# An antibody Fv against a DUF2188 domain-containing protein

The target, a DUF2188 domain-containing protein: MTKKNVHVVKSKSGDEWSVKTENSQKAYRNVSTQQEAIEIGKNVAKNNSSELLIHGVNGKIREKNSYGNDNNPPRG

The starting Fv: VH: EVQLVQSGAEVKKPGSSVKVSCKASGYTFTDEQIHWVRQAPGQGLEWIGEIYPDRDFTNYNQKFKDRATLTVDKSTSTAYMELSSLRSEDTAVYYCARLKGPNGRGLALAIWGQGTLVTVSS VL: DIQMTQSPSSVSASVGDRVTITCKASQGIRKYLAWYQQKPGKSPKLLIYAGNTLQSGVPSRFSDSGSGTDFTLTISSLQPEDFATYFCQQGGLMPVTFGGGTKVEIK

Modelled complex:
Amino acid sequence: MTKKNVHVVKSKSGDEWSVKTENSQKAYRNVSTQQEAIEIGKNVAKNNSSELLIHGVNGKIREKNSYGNDNNPPRG
Amino acid sequence: EVQLVQSGAEVKKPGSSVKVSCKASGYTFTDEQIHWVRQAPGQGLEWIGEIYPDRDFTNYNQKFKDRATLTVDKSTSTAYMELSSLRSEDTAVYYCARLKGPNGRGLALAIWGQGTLVTVSS
Amino acid sequence: DIQMTQSPSSVSASVGDRVTITCKASQGIRKYLAWYQQKPGKSPKLLIYAGNTLQSGVPSRFSDSGSGTDFTLTISSLQPEDFATYFCQQGGLMPVTFGGGTKVEIK
Repeated sequence: MTKKNVHVVKSKSGDEWSVKTENSQKAYRNVSTQQEAIEIGKNVAKNNSSELLIHGVNGKIREKNSYGNDNNPPRG
Repeated sequence: EVQLVQSGAEVKKPGSSVKVSCKASGYTFTDEQIHWVRQAPGQGLEWIGEIYPDRDFTNYNQKFKDRATLTVDKSTSTAYMELSSLRSEDTAVYYCARLKGPNGRGLALAIWGQGTLVTVSS
Repeated sequence: DIQMTQSPSSVSASVGDRVTITCKASQGIRKYLAWYQQKPGKSPKLLIYAGNTLQSGVPSRFSDSGSGTDFTLTISSLQPEDFATYFCQQGGLMPVTFGGGTKVEIK
């Protein structure tokens, strides 16, 4: 599996929000608001047919959105 | 100085493939994304995709997803763009370009290669 | 995809004139717009990017304004070296898209 699921997390510095792919050491983007990060994260997840996982400021996942409908094999 | 130097012009037949190289120098290659953009003669600019050399992470314009492949060779600091199943409408100058800094807020391409003319003719 | 509509397609102006070029996005792109200059046979050159930030080495006669969907590049006093084609670009959301270009001709 490619590591293309996308996470929106509070940045390490705590001043920004990061859009990160799974297992990445560097953020794909850093932005000032969670809403900006969510917007970018949705776009990346849709482009990669993957999931977007939105974390709260406490680090817990608060929302999970799937854009990977083509990753679900059709039954017929 | 930061430079992106591309391979030379190519003439290709329809149905074949082309692989354009982009050698980076003057910075740490794995720190910055490389983007590919093309320009048909007398036309505007069209984004093909991006690659982050530090990891196997690529994004493509969906128009090119089935035909374009972006890769890197970290040992030579070289990015590659391969386009398959070539058609006459793929005749264009192909550019590699580097993202402006690590902020990541919107894409601004500050450093461009010199361009590679690919001509597809029957 | 976000359509970038640029106008005018060409403009003829004299040295010293104020030139304005507009770029309209089909949906909001916040401030994630960049402007490029391209001379014949050359690669695009970045002029301005997000937040009306002037790229290093670009003369201060170049500026932009706008946010959301409507943006304007201004050359406050056209110089002979400003003959070129200018492109806007949004890069906030994939795919990256460019305006159709504006050719600035010196009378």

The site had a strand side and a helical side. The heavy chain lay against the target's strand residues Thr21 and Tyr28 and reached Lys26 in the loop between them. The light chain faced the target helix carrying Glu36, Glu39, Ile40, Asn43 and Val44, and both chains approached its far end, around Asn47 and Asn48.

Numbering is sequential along each chain and follows no antibody scheme. All the complexes were modelled, so both contacts and binding outcomes are predictions rather than measurements. Each design was compared with the current lead, initially the starting Fv.

## CDR-H2 and CDR-L3 across the strands and helix

Heavy-chain p.Phe57Trp left the binder's predicted hold on the target looser. The phenylalanine, in CDR-H2, had rested against target Thr21 and Tyr28. The tryptophan variant could not be placed reliably, so trouble fitting the larger ring in this background was only a guess. The starting Fv remained the current lead.

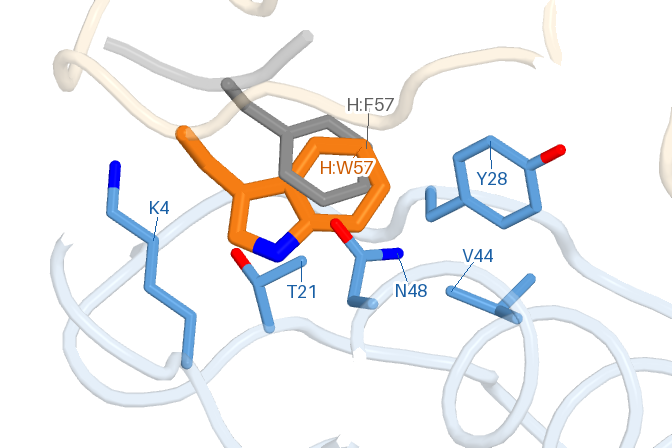
Heavy-chain p.Phe57Trp, with the old side chain in gray, the new one in orange, and target residues including Thr21, Tyr28 and Val44 in blue. Dashes in these pictures mark polar contacts in a single prediction; the text goes by what most predictions agree on, which may be fewer bonds.

When it came to heavy-chain p.Arg55Glu, predicted binding got better. This CDR-H2 arginine had simply leaned on target Ser24. Glutamate kept that contact and hydrogen-bonded to target Thr21 and to both the side chain and backbone of Ser24. A carboxylate plausibly suited these hydroxyls, and removing a positive charge near target Lys26 may also have helped.

Elsewhere, heavy-chain Leu107 met target Arg29, light-chain Leu93 met target Ile40, and light-chain Arg30 formed a salt bridge with target Glu36, while heavy-chain Tyr52 came off target Lys26. This design became the current lead.

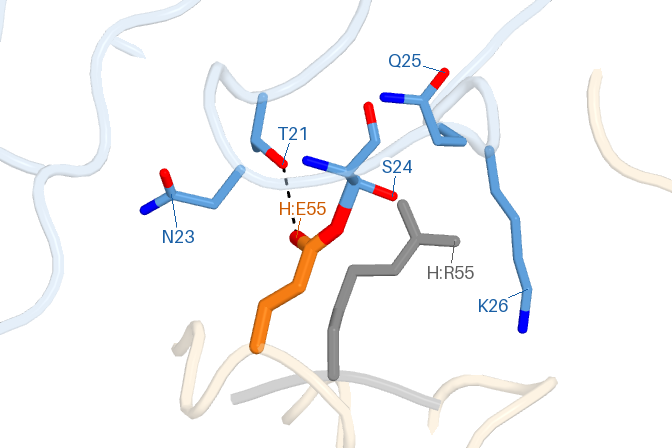
Heavy-chain p.Arg55Glu with target Thr21, Ser24 and Lys26.

Light-chain p.Leu93Ile sent predicted affinity sharply down. The leucine, in CDR-L3, had lain across Glu39, Ile40 and Asn43 of the target helix. Isoleucine is as hydrophobic but branches closer to the backbone, so shape was the likely problem, although the variant gave no trustworthy structure in which to check. Leucine stayed.

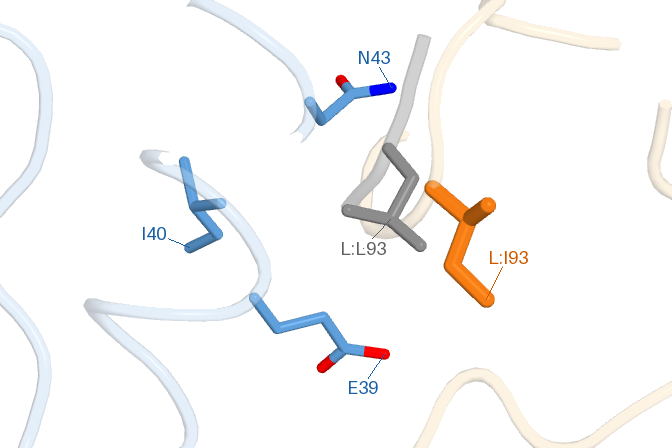
Light-chain p.Leu93Ile, laid onto the earlier design's pose, with target Glu39, Ile40 and Asn43.

The effect of light-chain p.Met94Thr on modelled binding was positive. Methionine had packed against target Asn43, Val44 and Asn47, with a backbone hydrogen bond to Asn43. Threonine gave up the packing, kept the backbone bond and added a side-chain bond to Asn43, suggesting that a compact residue suited this asparagine-rich end of the helix.

Heavy-chain Gln62 also gained a hydrogen bond to target Asn47. Heavy-chain Glu55 lost its bonds to the target's Thr21 and Ser24 side chains, and heavy-chain Phe57 lost contact with target Asn48. The edit was carried forward.

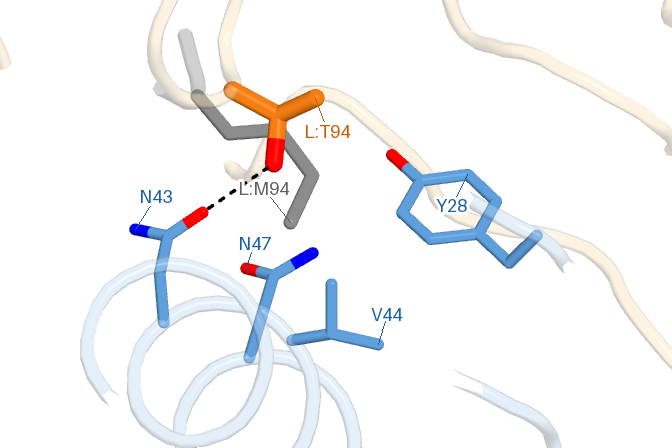
Light-chain p.Met94Thr with target Asn43, Val44 and Asn47.

Heavy-chain p.Phe57Tyr yielded a binder expected to grip less firmly than the current lead. The ring still touched target Thr21 and Val44, and now reached Lys4, but it left Tyr28. Tyrosine hydrogen-bonded to target Asn48 while heavy-chain Asn59 lost its own bond to that residue. The new bond thus seemed merely to replace an old one, at the cost of aromatic packing, and phenylalanine was retained.

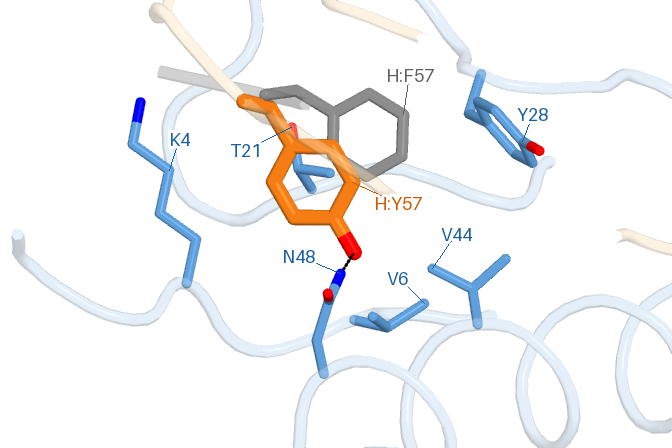
Heavy-chain p.Phe57Tyr with target Lys4, Thr21, Tyr28, Val44 and Asn48.

## The heavy-chain loops along target Lys26 to Asn30

Heavy-chain p.Pro102Thr left the predicted hold about as it was. The CDR-H3 proline had only grazed target Asn30, whereas threonine made a main-chain hydrogen bond with it and rested on target Tyr28. The added contacts brought no evident advantage, and the edit was not kept.

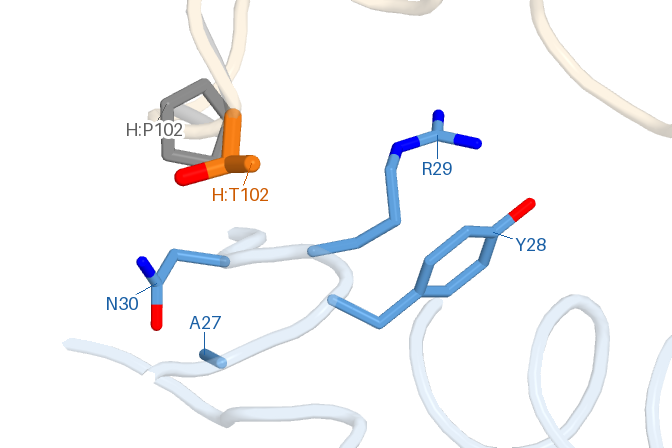
Heavy-chain p.Pro102Thr with target Tyr28, Arg29 and Asn30.

With heavy-chain p.Tyr52Arg, computed binding stayed where it was. In the current lead, this CDR-H2 tyrosine lay against target Lys26 again. Arginine did likewise and added hydrogen bonds to the Lys26 backbone and target Thr21. Heavy-chain Glu55 regained its bond to Thr21, and heavy-chain Asn103 engaged target Asn30. The cost of ordering a flexible cation beside a lysine may have cancelled these gains. Tyrosine stayed.

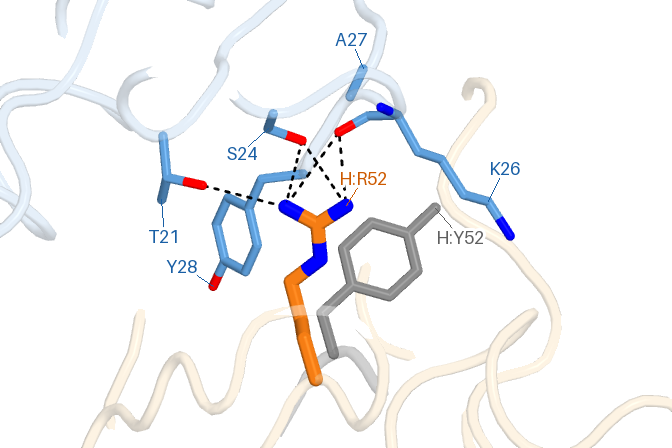
Heavy-chain p.Tyr52Arg with target Thr21, Lys26 and Tyr28.

Predicted affinity was flat for heavy-chain p.Asp54His. The aspartate, also in CDR-H2, had no consistent partner, and histidine settled against target Lys26. Touching a loop lysine was apparently worth little, and the current lead was unchanged.

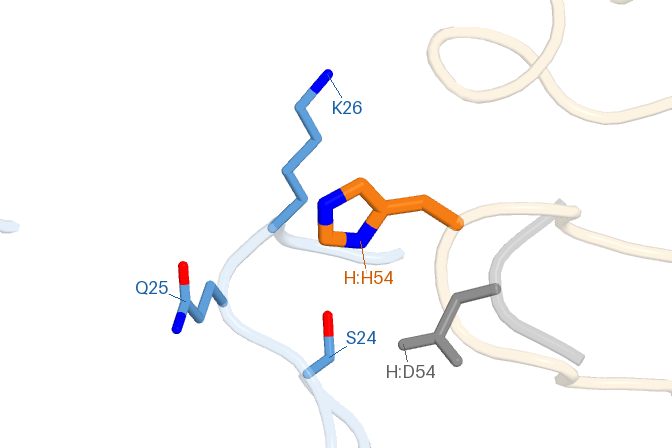
Heavy-chain p.Asp54His with target Ser24, Gln25 and Lys26.

## Where the target's strand meets its helix

Light-chain p.Gly92Phe had a positive effect on predicted binding. This CDR-L3 glycine had offered only a backbone hydrogen bond to target Arg29. Phenylalanine preserved it and laid a ring against target Glu39 and Ile40, while heavy-chain Asn103 gained a hydrogen bond to target Asn30. Covering the isoleucine and the aliphatic stem of the glutamate probably accounted for the gain. The edit joined heavy-chain Glu55 and light-chain Thr94 in the current lead.

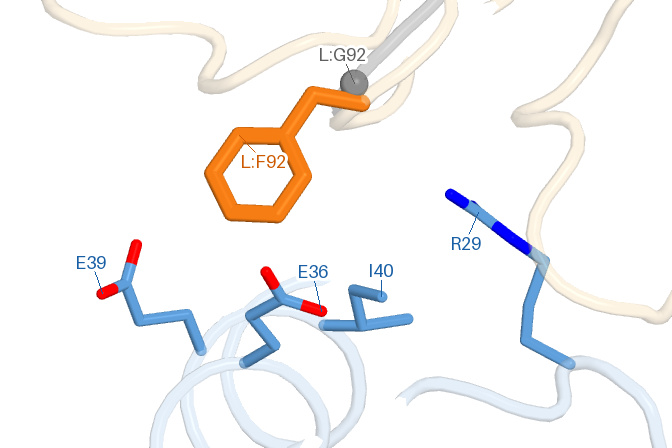
Light-chain p.Gly92Phe with target Arg29, Glu39 and Ile40.

Heavy-chain p.Asn103Ser gave a binder predicted to grip about as firmly as the current lead. The CDR-H3 asparagine had both touched and hydrogen-bonded to target Asn30. Serine kept a bond there and exchanged the packing for a bond to target Glu16. It looked like an even trade, and it was not adopted.

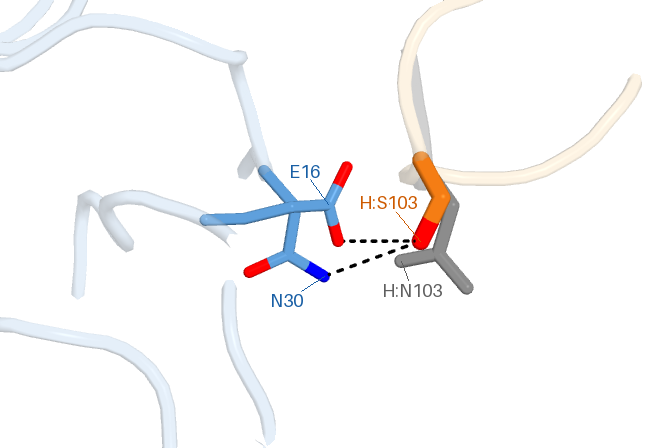
Heavy-chain p.Asn103Ser with target Glu16 and Asn30.

Light-chain p.Tyr32Lys left the modelled hold essentially unchanged. The CDR-L1 tyrosine had lain against target Glu36 and hydrogen-bonded to it. Lysine formed a salt bridge there, but light-chain Arg30 lost its own, so one cation seemed to stand in for another. Light-chain Phe92 also reached Glu36, and heavy-chain Glu55 bonded to the backbone of target Gln25. Tyrosine was kept.

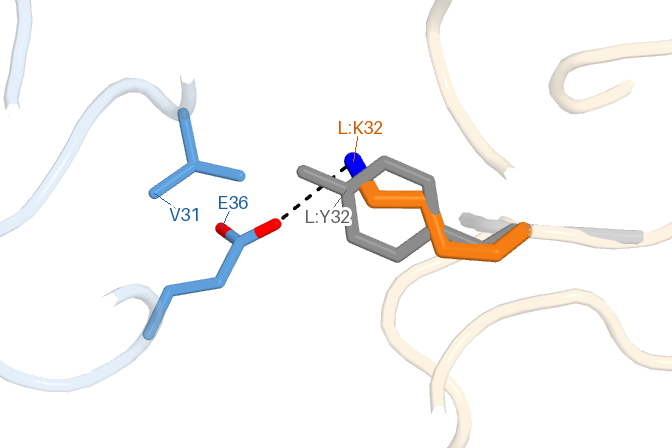
Light-chain p.Tyr32Lys with target Val31 and Glu36.

When heavy-chain p.Pro102Thr came up in this newer background, predicted binding again stayed put. Proline by now made the main-chain bond with target Asn30 itself, so threonine added only its contact with target Tyr28. That bond evidently did not require either particular side chain, and proline remained.

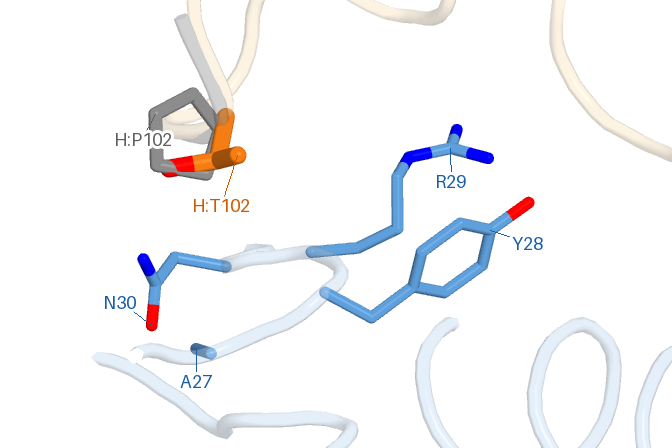
Heavy-chain p.Pro102Thr with target Ala27 through Asn30.

## The surface around target Tyr28 and the rim of the site

Heavy-chain p.Phe57Trp came out level in predicted affinity this time. Tryptophan kept the phenylalanine's contacts with target Thr21, Tyr28 and Val44 and added Lys4, while heavy-chain Pro102 and Asn103 lost their hydrogen bonds to target Asn30. Since the same edit had hurt the starting Fv, tolerance for the larger ring appeared to depend on the rest of the interface. It was not carried forward.

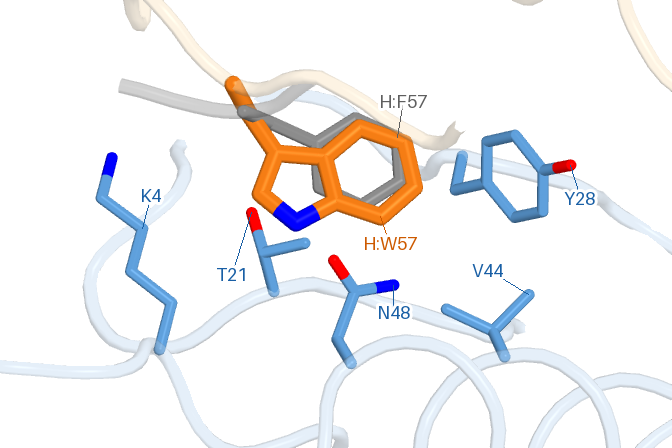
Heavy-chain p.Phe57Trp with target Lys4, Thr21, Tyr28 and Val44.

The effect of heavy-chain p.Asp31Arg on computed binding was neutral. The CDR-H1 aspartate had formed a salt bridge with target Lys26, which arginine hardly reached. That even a charge reversal was tolerated suggested a bridge of little net value, as is common for solvent-exposed ion pairs. Aspartate stayed.

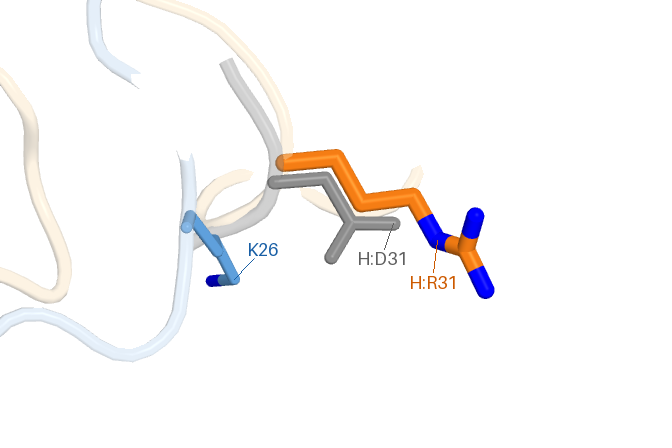
Heavy-chain p.Asp31Arg with target Lys26.

Light-chain p.Thr94Val produced a binder expected to grip just about as firmly. Valine kept the backbone bond to target Asn43, lost the hydroxyl's bond and touched target Asn47. Because valine and threonine are nearly the same shape, threonine's advantage over methionine probably owed more to its compact, branched form than to its hydroxyl. The current lead kept threonine.

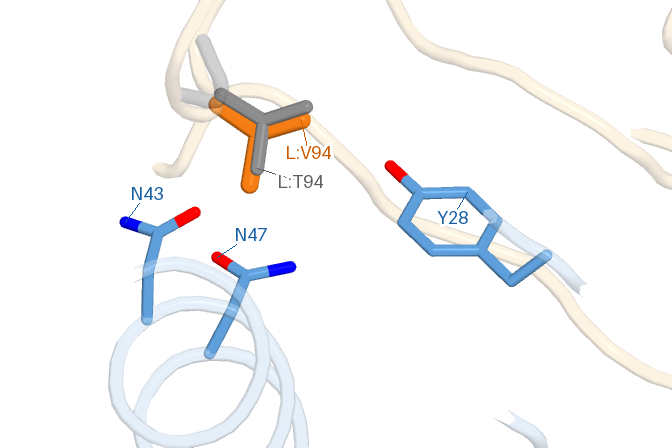
Light-chain p.Thr94Val with target Tyr28, Asn43 and Asn47.

Heavy-chain p.Asp31Glu left the predicted hold much as before. Glutamate retained the charge but lost the salt bridge, making only glancing contact with target Lys26. As with arginine, the bridge appeared dispensable, and the edit was set aside.

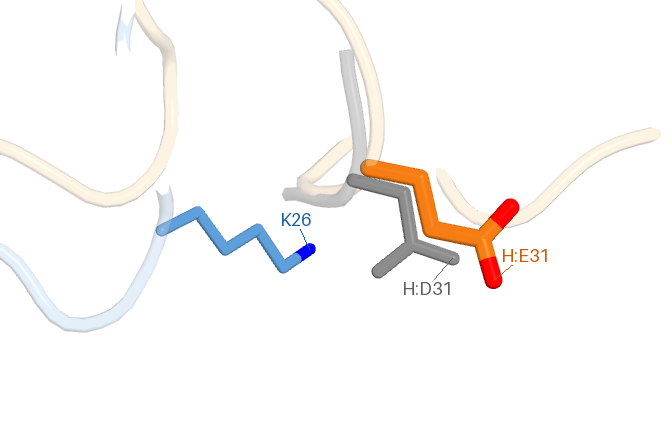
Heavy-chain p.Asp31Glu with target Lys26.

As for light-chain p.Arg30Pro, modelled binding stayed about where it was. Proline still rested on target Glu36 but gave up the CDR-L1 arginine's salt bridges to Glu36 and Glu39. Light-chain Phe92 gained contact with Glu36, and heavy-chain Gln62 lost its bond to the backbone of target Asn47. Perhaps these bridges also contributed little, or the new packing compensated. Arginine was retained.

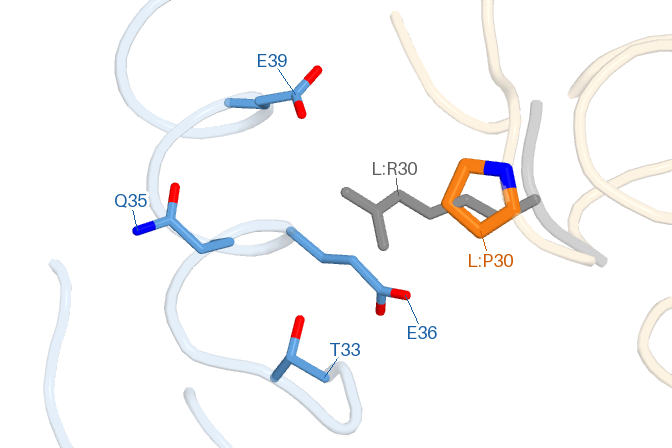
Light-chain p.Arg30Pro with target Thr33, Gln35, Glu36 and Glu39.

Predicted affinity held steady with heavy-chain p.Glu50Asp. Both CDR-H2 acids touched target Tyr28 and hydrogen-bonded to it. With the shorter one, heavy-chain Tyr52 met target Tyr28, heavy-chain Asp54 formed a salt bridge with target Lys26, and heavy-chain Phe57 reached target Asn48. Meanwhile heavy-chain Asn59, Tyr60 and Gln62 lost hydrogen bonds to target Asn47. The contacts seemed to be redistributed without net gain, and glutamate stayed.

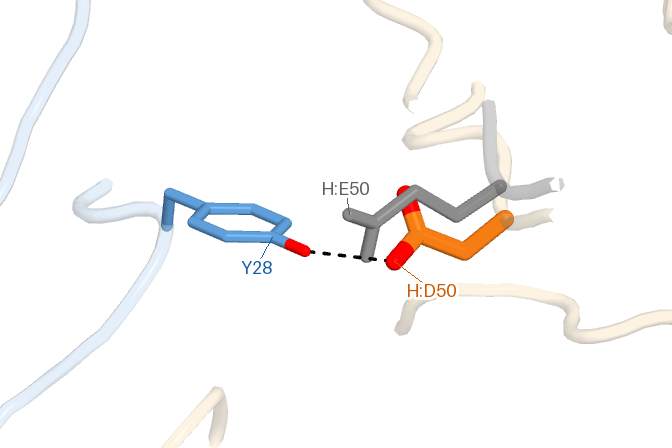
Heavy-chain p.Glu50Asp with target Tyr28.

## The interface as a whole

The best design carried heavy-chain p.Arg55Glu and light-chain p.Gly92Phe + p.Met94Thr, and it was predicted to bind far better than the starting Fv, with a confidently modelled interface.

Its sequence: VH: EVQLVQSGAEVKKPGSSVKVSCKASGYTFTDEQIHWVRQAPGQGLEWIGEIYPDEDFTNYNQKFKDRATLTVDKSTSTAYMELSSLRSEDTAVYYCARLKGPNGRGLALAIWGQGTLVTVSS VL: DIQMTQSPSSVSASVGDRVTITCKASQGIRKYLAWYQQKPGKSPKLLIYAGNTLQSGVPSRFSDSGSGTDFTLTISSLQPEDFATYFCQQGFLTPVTFGGGTKVEIK

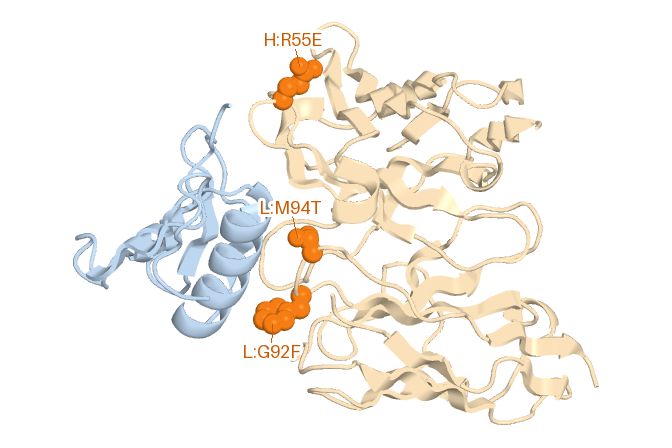
The whole final complex, with the target in pale blue, the binder in pale orange and the side chains that differ from the start as orange spheres.

Against the target helix, the predictions favored a closely fitting CDR-L3. That meant phenylalanine at light-chain 92 over target Glu39 and Ile40, leucine at light-chain 93 against target Ile40 and Asn43, and a compact threonine or valine at light-chain 94, with its backbone bonded to Asn43.

On the strand side, they favored phenylalanine at heavy-chain 57, spanning target Thr21, Tyr28 and Val44, and accepted either acid at heavy-chain 50 beside Tyr28. Glutamate was preferred to arginine at heavy-chain 55, possibly for its charge, since its hydrogen bonds did not persist. CDR-H3 met target Asn30 largely through its backbone and tolerated the side chains tried.

The predictions argued against isoleucine at light-chain 93 above all, and also against methionine at light-chain 94 and tyrosine at heavy-chain 57, where tryptophan was neutral at best. Adding or removing salt bridges at target Lys26, Glu36 and Glu39 made little difference on its own, so they favored attending first to side-chain shape against the helix and Tyr28.